# Redesigning a minibinder against enamine/imine deaminase

The binder covers a surface of enamine/imine deaminase, from Pseudomonadota, formed by the target's N-terminal stretch, the end of a helix with its following loop, the turn after a strand, and the C-terminal tail. It is a 76-residue minibinder that meets this surface mainly with its first and second helices.

Target sequence: MTAKIRITSPHVAEAAPGLWSNCLQVGDSLYLSGLTSRANDGNTIDGADEYEQSRVIFTKIKHLVEAAGGHIDDVVTLTVFVTRMSGNQGVWRARREFFSGDFPACALVEVTSLAKPEILVEIQGQARLGASSAKPR

Starting binder sequence: VIDIDFGNDLSEEDAAKFRRILSRLAYRVREEGISEEEFETTFNNQARRFLGQDLSAPELAAKYKKYIRRFREKLQ

Predicted starting complex, target first:
Amino acid sequence: MTAKIRITSPHVAEAAPGLWSNCLQVGDSLYLSGLTSRANDGNTIDGADEYEQSRVIFTKIKHLVEAAGGHIDDVVTLTVFVTRMSGNQGVWRARREFFSGDFPACALVEVTSLAKPEILVEIQGQARLGASSAKPR
Amino acid sequence: VIDIDFGNDLSEEDAAKFRRILSRLAYRVREEGISEEEFETTFNNQARRFLGQDLSAPELAAKYKKYIRRFREKLQ
């Protein structure tokens, strides 16, 4: 039997009840909501550009995957939403700081807007526990 | 490598999966110095998967206490 388990991390604020889960686990699969660099105060958007915002987001992803008992390299796919295509290099620079080996499958697309004008980047993803070739370390 | 014996509480397949996850958590505890809150959160997330979602239910609470204690003993 495979239950749907909400994964939370003490380092990543959750949405208000009844909205969404940051991460759900079904079996070995993790489903990550589109995350932004919204601070734990619920209002501030951290990071002045796409690089800084993406680093915050990848830190959240790392915390959530680790809270499930996995490793950041267990992430298998990412979908990146930016409000400016010119910001894509910043996202890719941040990604390089978090992943090793074979990077996640990825799409990056420009959208008209995200939830707040200060939000330049939103990233959704999936992980598979144990997918990384890295040994437990 | 974490080799906790789950007896008849888990199938061999589920026990192997849980041990792999606990081995990674053990590595994080030993090498990265994670907080007690992070440790318990990670263990609880996977305990709900393998033992049952309501860890406060009387029969699951006993299993939870047994296995988190055994895991802590393996961490020394």
């Amino acid at each position: 039997m495979t239950a749907k388990i909400r994964i939370t991390s003490p380092h990543v604020a959750e949405a208000a009840p009844g909205l969404w889960s940051n991460c759900l686990q079904v079996g070995d699969s993790l489903y990550l909501s589109g995350l932004t660099s919204r601070a734990n105060d619920g209002n501030t958007i951290d990071g002045a550009d796409e690089y800084e915002q993406s680093r915050v987001i990848f830190t959240k992803i790392k915390h959530l995957v680790e809270a499930a008992g996995g490793h950041i390299d267990d992430v298998v796919t990412l979908t990146v939403f930016v409000t400016r295509m010119s910001g894509n290099q910043g996202v890719w620079r941040a990604r390089r700081e978090f992943f090793s080996g074979d990077f996640p499958a990825c799409a990056l697309v420009e959208v008209t807007s995200l939830a707040k004008p200060e939000i330049l980047v939103e990233i959704q993803g999936q992980a598979r526990l144990g997918a990384s070739s890295a040994k437990p370390r | 490598v974490i080799d906790i014996d789950f007896g008849n509480d888990l199938s061999e397949e589920d026990a192997a999966k849980f041990r792999r996850i606990l081995s990674r958590l053990a590595y994080r505890v030993r090498e990265e110095g994670i907080s007690e809150e992070e440790f318990e959160t990670t263990f609880n997330n996977q305990a709900r998967r393998f033992l049952g979602q309501d860890l406060s239910a009387p029969e699951l609470a006993a299993k939870y206490k047994k296995y988190i204690r055994r895991f802590r003993e393996k961490l020394q």

All structures and outcomes here come from a structural model, so they are plausible predictions that no experiment has verified. Each candidate adds substitutions to the working design, the best binder so far, and replaces it only by improving on it.

## R49F

In the binder's second helix, R49 forms a salt bridge with target D28 and lies against G27, hydrogen bonding to its backbone. What happens when R49F trades that charge for an aromatic ring?

The substitution is predicted to boost binding and joins the working design. F49 rests against target A3, I5, Q25 and G27, although binder R48 and Q53 lose their hold on I5, and Q53 its hydrogen bond to K4. Covering this largely nonpolar patch is probably worth more than an exposed salt bridge.

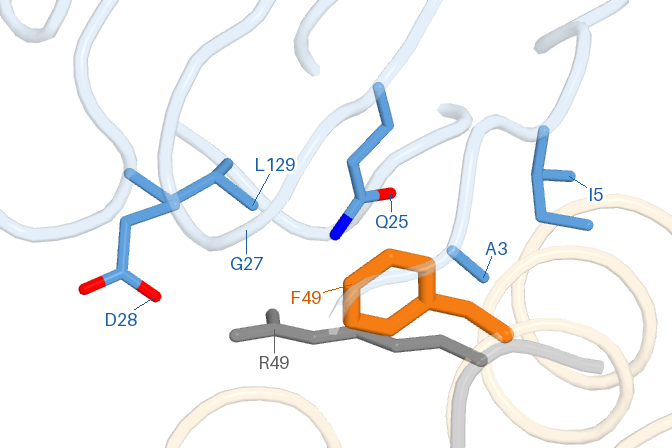
R49F near target I5, Q25, G27 and D28, with the old side chain gray, the new one orange and target residues blue. Here and below, any dashes link polar atoms that lie close in one sampled model; some don't hold up in repeat predictions, and the text doesn't count them.

## I21G

Binder I21, in the first helix, sits against target G69. How does the design respond when I21G removes the side chain?

Predicted affinity is far lower, and the model cannot place the binder reliably. Lost packing and glycine's weak helix preference may both matter in this sequence context.

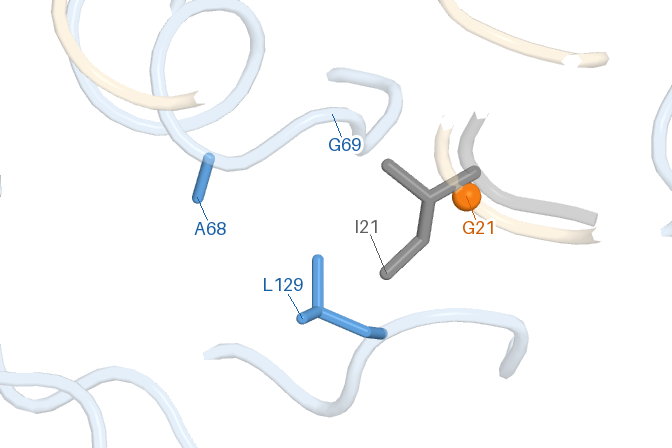
I21G overlaid on the working design's pose, near target A68, G69 and L129.

## S11D

Binder S11 lies in a loop and has no lasting contact with the target. What does a negative charge do here?

S11D is predicted to be severely damaging, leaving the binding position uncertain. The contacts offer no explanation.

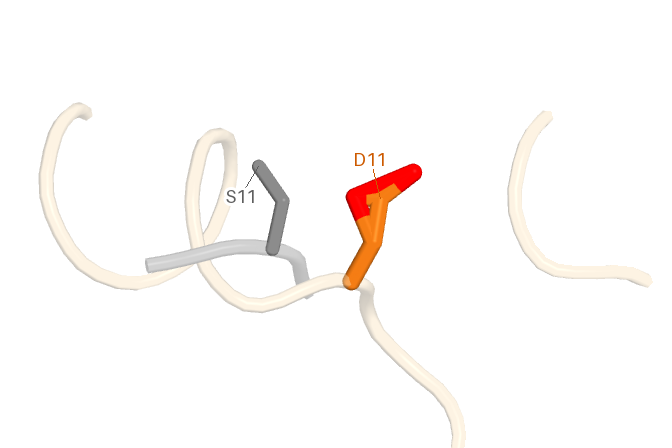
S11D overlaid on the working design's pose, with no target residue close enough to draw.

## S11D, T41S and F49Y

Here S11D comes with T41S, which trims a side chain touching target P10, and F49Y, which adds a hydroxyl to the ring over target A3, I5, Q25 and G27. How do they fare together?

The combination is computed to be highly unfavorable, with no dependable binding arrangement. S11D does as much alone, so little can be learned about its companions.

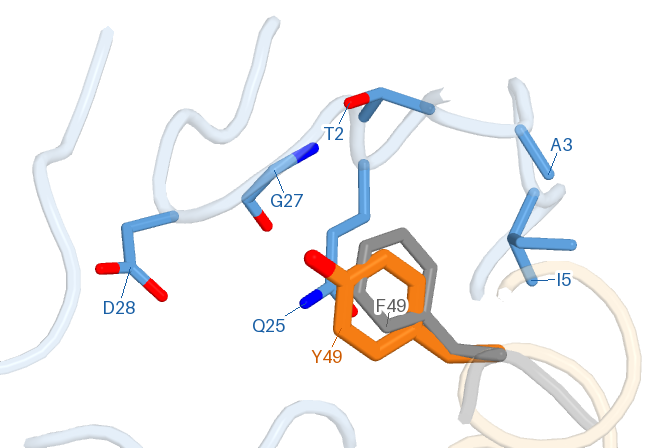
F49Y beside target A3, I5, Q25, G27 and D28.

## K17R, R24D and R28Y

In the binder's first helix, K17 pairs with target D28, R24 lies against G70, and R28 forms a salt bridge with E66. What follows from keeping the first charge, reversing the second and making the third residue aromatic?

The set is predicted to diminish binding sharply, and no clear placement emerges. Removing positive charge near acidic target residues is a plausible cause, though no single substitution can be blamed.

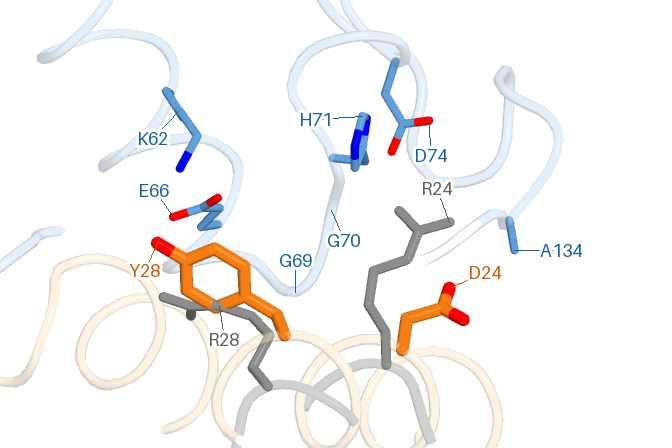
R24D and R28Y overlaid on the working design's pose, near target E66, G70, H71 and D74.

## D3N

Binder D3, in the N-terminal loop, makes no consistent target contact. Does replacing its acid with an amide matter?

D3N is predicted to be advantageous and is carried forward with R49F. N3 also stays off the target, but binder R48 and Q53 regain contact with target I5. Any benefit is presumably indirect.

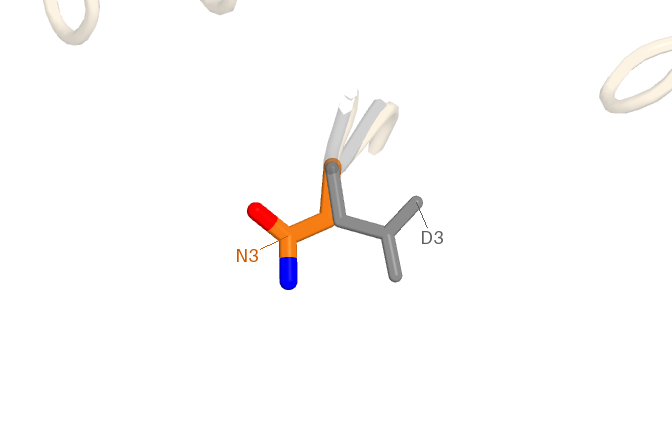
D3N, with no target residue near enough to show.

## I21G with N3 present

Binder I21 still touches target G69. What does I21G do in the updated working design?

Predicted affinity again falls steeply, and the binder finds no settled position. D3N apparently does not offset the cost of glycine.

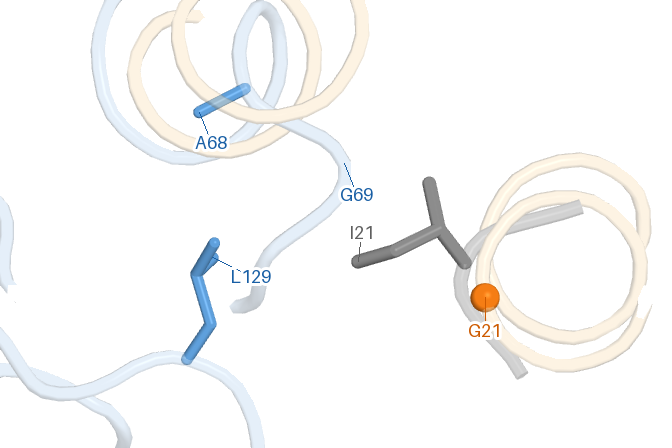
I21G laid onto the working design's pose, beside target A68, G69 and L129.

## I21G, F39L and N44D

This candidate removes the same side chain from beside target G69 and adds F39L and N44D, at second-helix positions with no steady target contact. What is the joint effect?

It is computed to be favorable, and all three substitutions enter the working design. G21 only grazes G69, while L39 and D44 stay off the target. Binder K17 now packs against target D28, R24 against R137 and E38 against P10. Meanwhile binder Q46 loses its hydrogen bonds to Q25 and A68, and F49 leaves A3.

The companions may let the helices settle in a way that accommodates glycine, but their roles cannot be separated. A substitution's effect can depend heavily on the rest of the sequence.

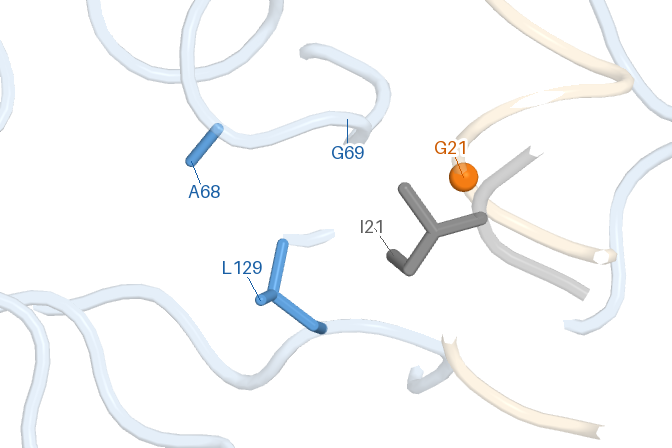
I21G next to target A68, G69 and L129.

## Q46Y

Binder Q46, in the second helix, rests on target A68. What does the larger ring of tyrosine do there?

Q46Y is predicted to be strongly damaging. Y46 lies against G69 instead, and binder R28 gains a hydrogen bond to the E66 backbone, but K17 loses its packing with D28, and R24 with G70 and R137. The bulky ring may nudge the first helix out of place.

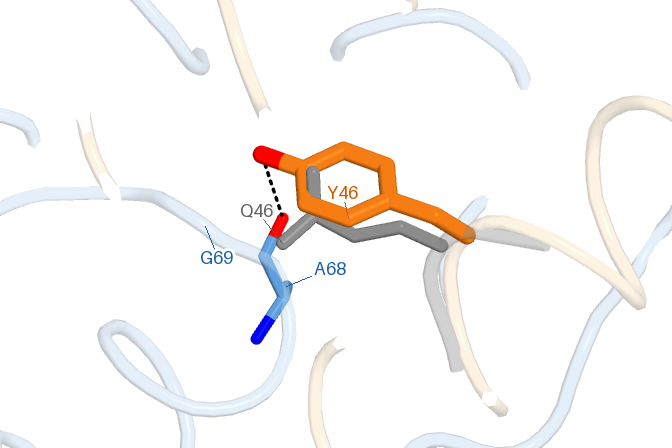
Q46Y beside target A68 and G69.

## E38R

Binder E38 touches target P10 and H11 and hydrogen bonds to H11, yet sits near the like charge of E66. How does a charge reversal play out?

E38R is computed to be very unfavorable, and the model no longer docks the binder with confidence. Glutamate's fit against H11 probably outweighs any repulsion from E66.

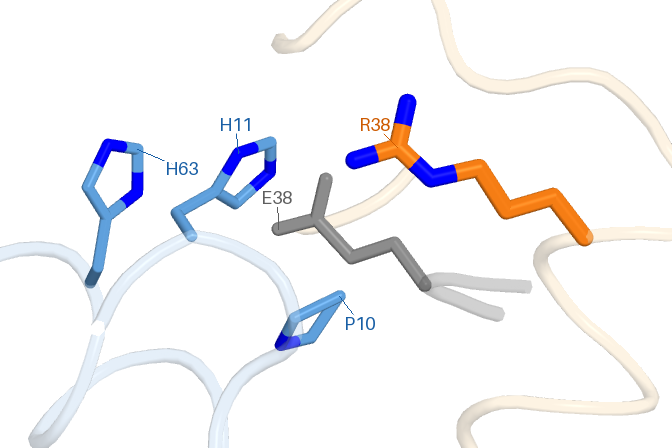
E38R overlaid on the working design's pose, near target P10, H11 and H63.

## E37L

The neighboring binder residue, E37, lies against target P10. What changes if it becomes a nonpolar leucine?

E37L is predicted to be tolerated, with essentially no change, so the working design keeps E37. Leucine touches P10 too, suggesting that this contact needs no charge.

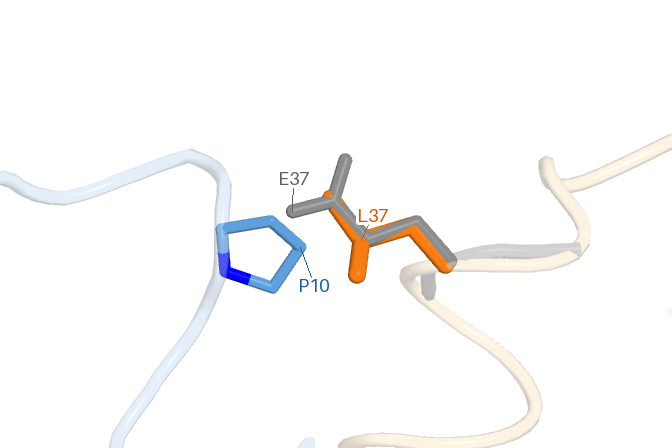
E37L beside target P10.

## K17Q, R28A and F49L

K17Q and R28A neutralize the binder's salt-bridge partners for target D28 and E66, while F49L replaces the ring over target I5, Q25 and G27. Where does that leave the design?

Predicted affinity is much lower, with no trustworthy placement. Giving up both ion pairs and the aromatic surface could explain it, though their shares are unknown.

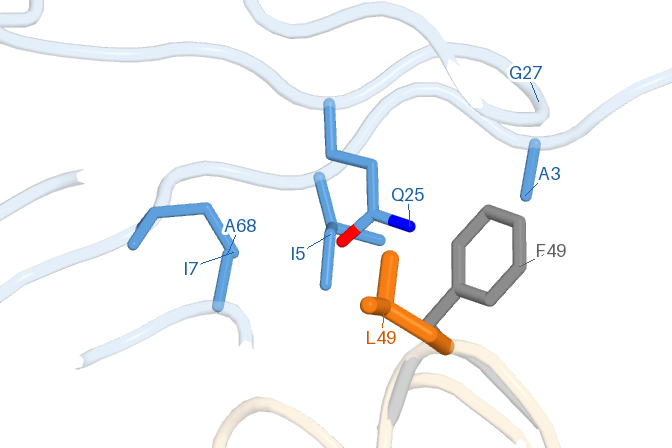
F49L overlaid on the working design's pose, near target I5, Q25 and G27.

## S23E, Q46N and F49R

S23E adds charge at a first-helix position without steady target contact, Q46N shortens the residue on target A68, and F49R restores arginine over I5, Q25 and G27. What comes of this mix?

It is predicted to diminish binding greatly. E23 stays off the target, N46 only brushes A67, A68 and G69, and binder K17 loses its packing against D28. R49 recovers the D28 salt bridge and G27 hydrogen bond but leaves I5 and Q25. That fits the earlier preference for phenylalanine, though the other substitutions may contribute.

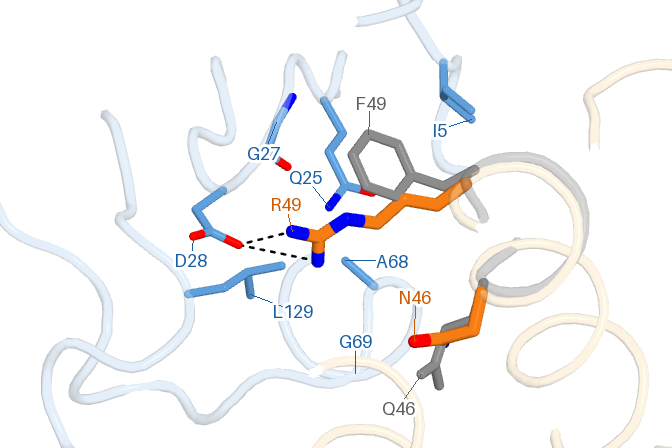
F49R and Q46N near target I5, Q25, G27, D28 and A68.

## R20H, Y27F and N45F

Binder R20 touches target G130 and Y27 touches R137, while N45 lies against I7 and hydrogen bonds to the backbone of T8 and A67. How does the interface take histidine, phenylalanine and phenylalanine in their places?

The trio is computed to be deeply unfavorable, and the binder's position becomes unclear. N45F is a reasonable suspect because phenylalanine cannot make those hydrogen bonds, but it is never tried alone.

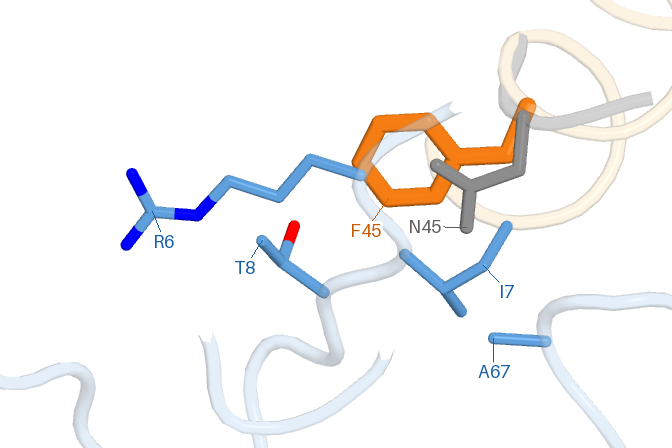
N45F near target R6, I7, T8 and A67.

## S23K

Binder S23 has no persistent target contact. What does a long, positive lysine do at this spot?

S23K is predicted to be very damaging, with no reliable docking. The known contacts do not account for this.

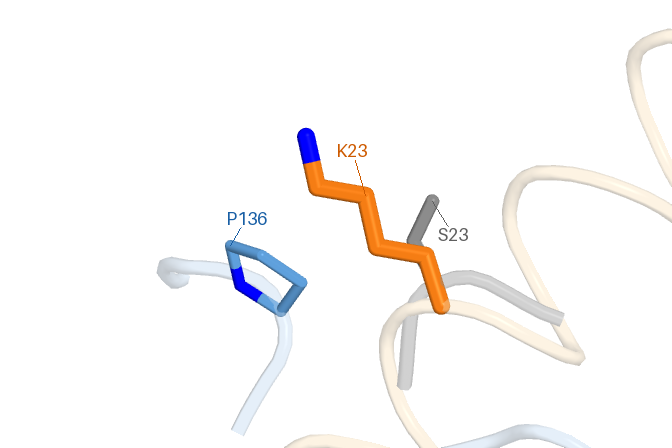
S23K overlaid on the working design's pose, near target P136.

## E38V

Binder E38 packs against target P10 and H11, hydrogen bonding to the latter, close to E66. How does a small, uncharged valine compare?

Predicted affinity drops a long way, and the model cannot settle on a complex. Like arginine, valine cannot accept a side-chain hydrogen bond, which again suggests that the H11 interaction matters.

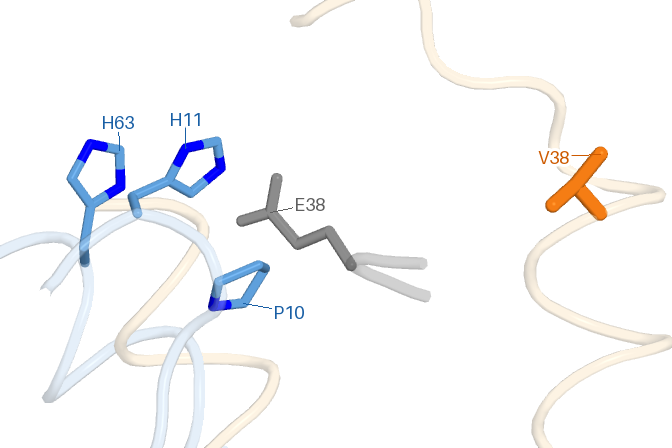
E38V overlaid on the working design's pose, near target P10, H11 and H63.

## S23L, R28E and F49T

S23L alters a residue without steady target contact, R28E reverses the charge paired with target E66, and F49T shrinks the side chain over I5, Q25 and G27. What is their combined result?

They are computed to be highly unfavorable, leaving no well-defined placement. Repulsion from E66 and lost nonpolar contact are plausible causes, but position 23 may share the blame.

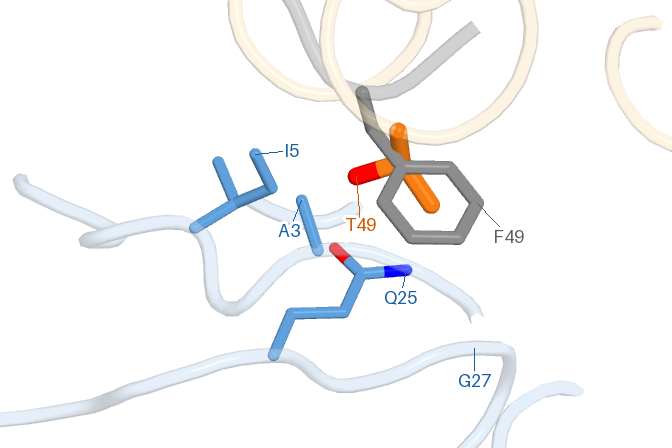
F49T beside target A3, I5, Q25 and G27.

## What the target asks of a binder

The best design overall carries D3N, I21G, F39L, N44D and R49F. Its predicted binding is far better than the starting binder's, and its interface is modelled with confidence.

Final binder sequence: VINIDFGNDLSEEDAAKFRRGLSRLAYRVREEGISEEELETTFDNQARFFLGQDLSAPELAAKYKKYIRRFREKLQ

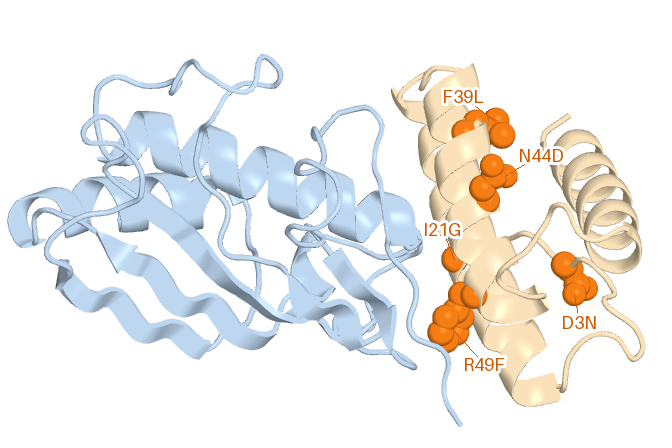
The final complex, with the target pale blue, the binder pale orange and side chains that differ from the start as orange spheres.

On the binder's second helix, the predictions favor phenylalanine at 49 over target I5, Q25 and G27, glutamate at 38 against H11, and glutamine rather than bulky tyrosine at 46 by A68. Position 37, on P10, accepts glutamate or leucine. They also appear to favor N45 bonding to the target backbone, and positive K17 and R28 opposite target D28 and E66, although these positions change only in groups.

Away from direct contact, the predictions favor asparagine at binder position 3 and argue against aspartate at 11 or lysine at 23. They support glycine at 21 only in the company of F39L and N44D, so it is best avoided on its own.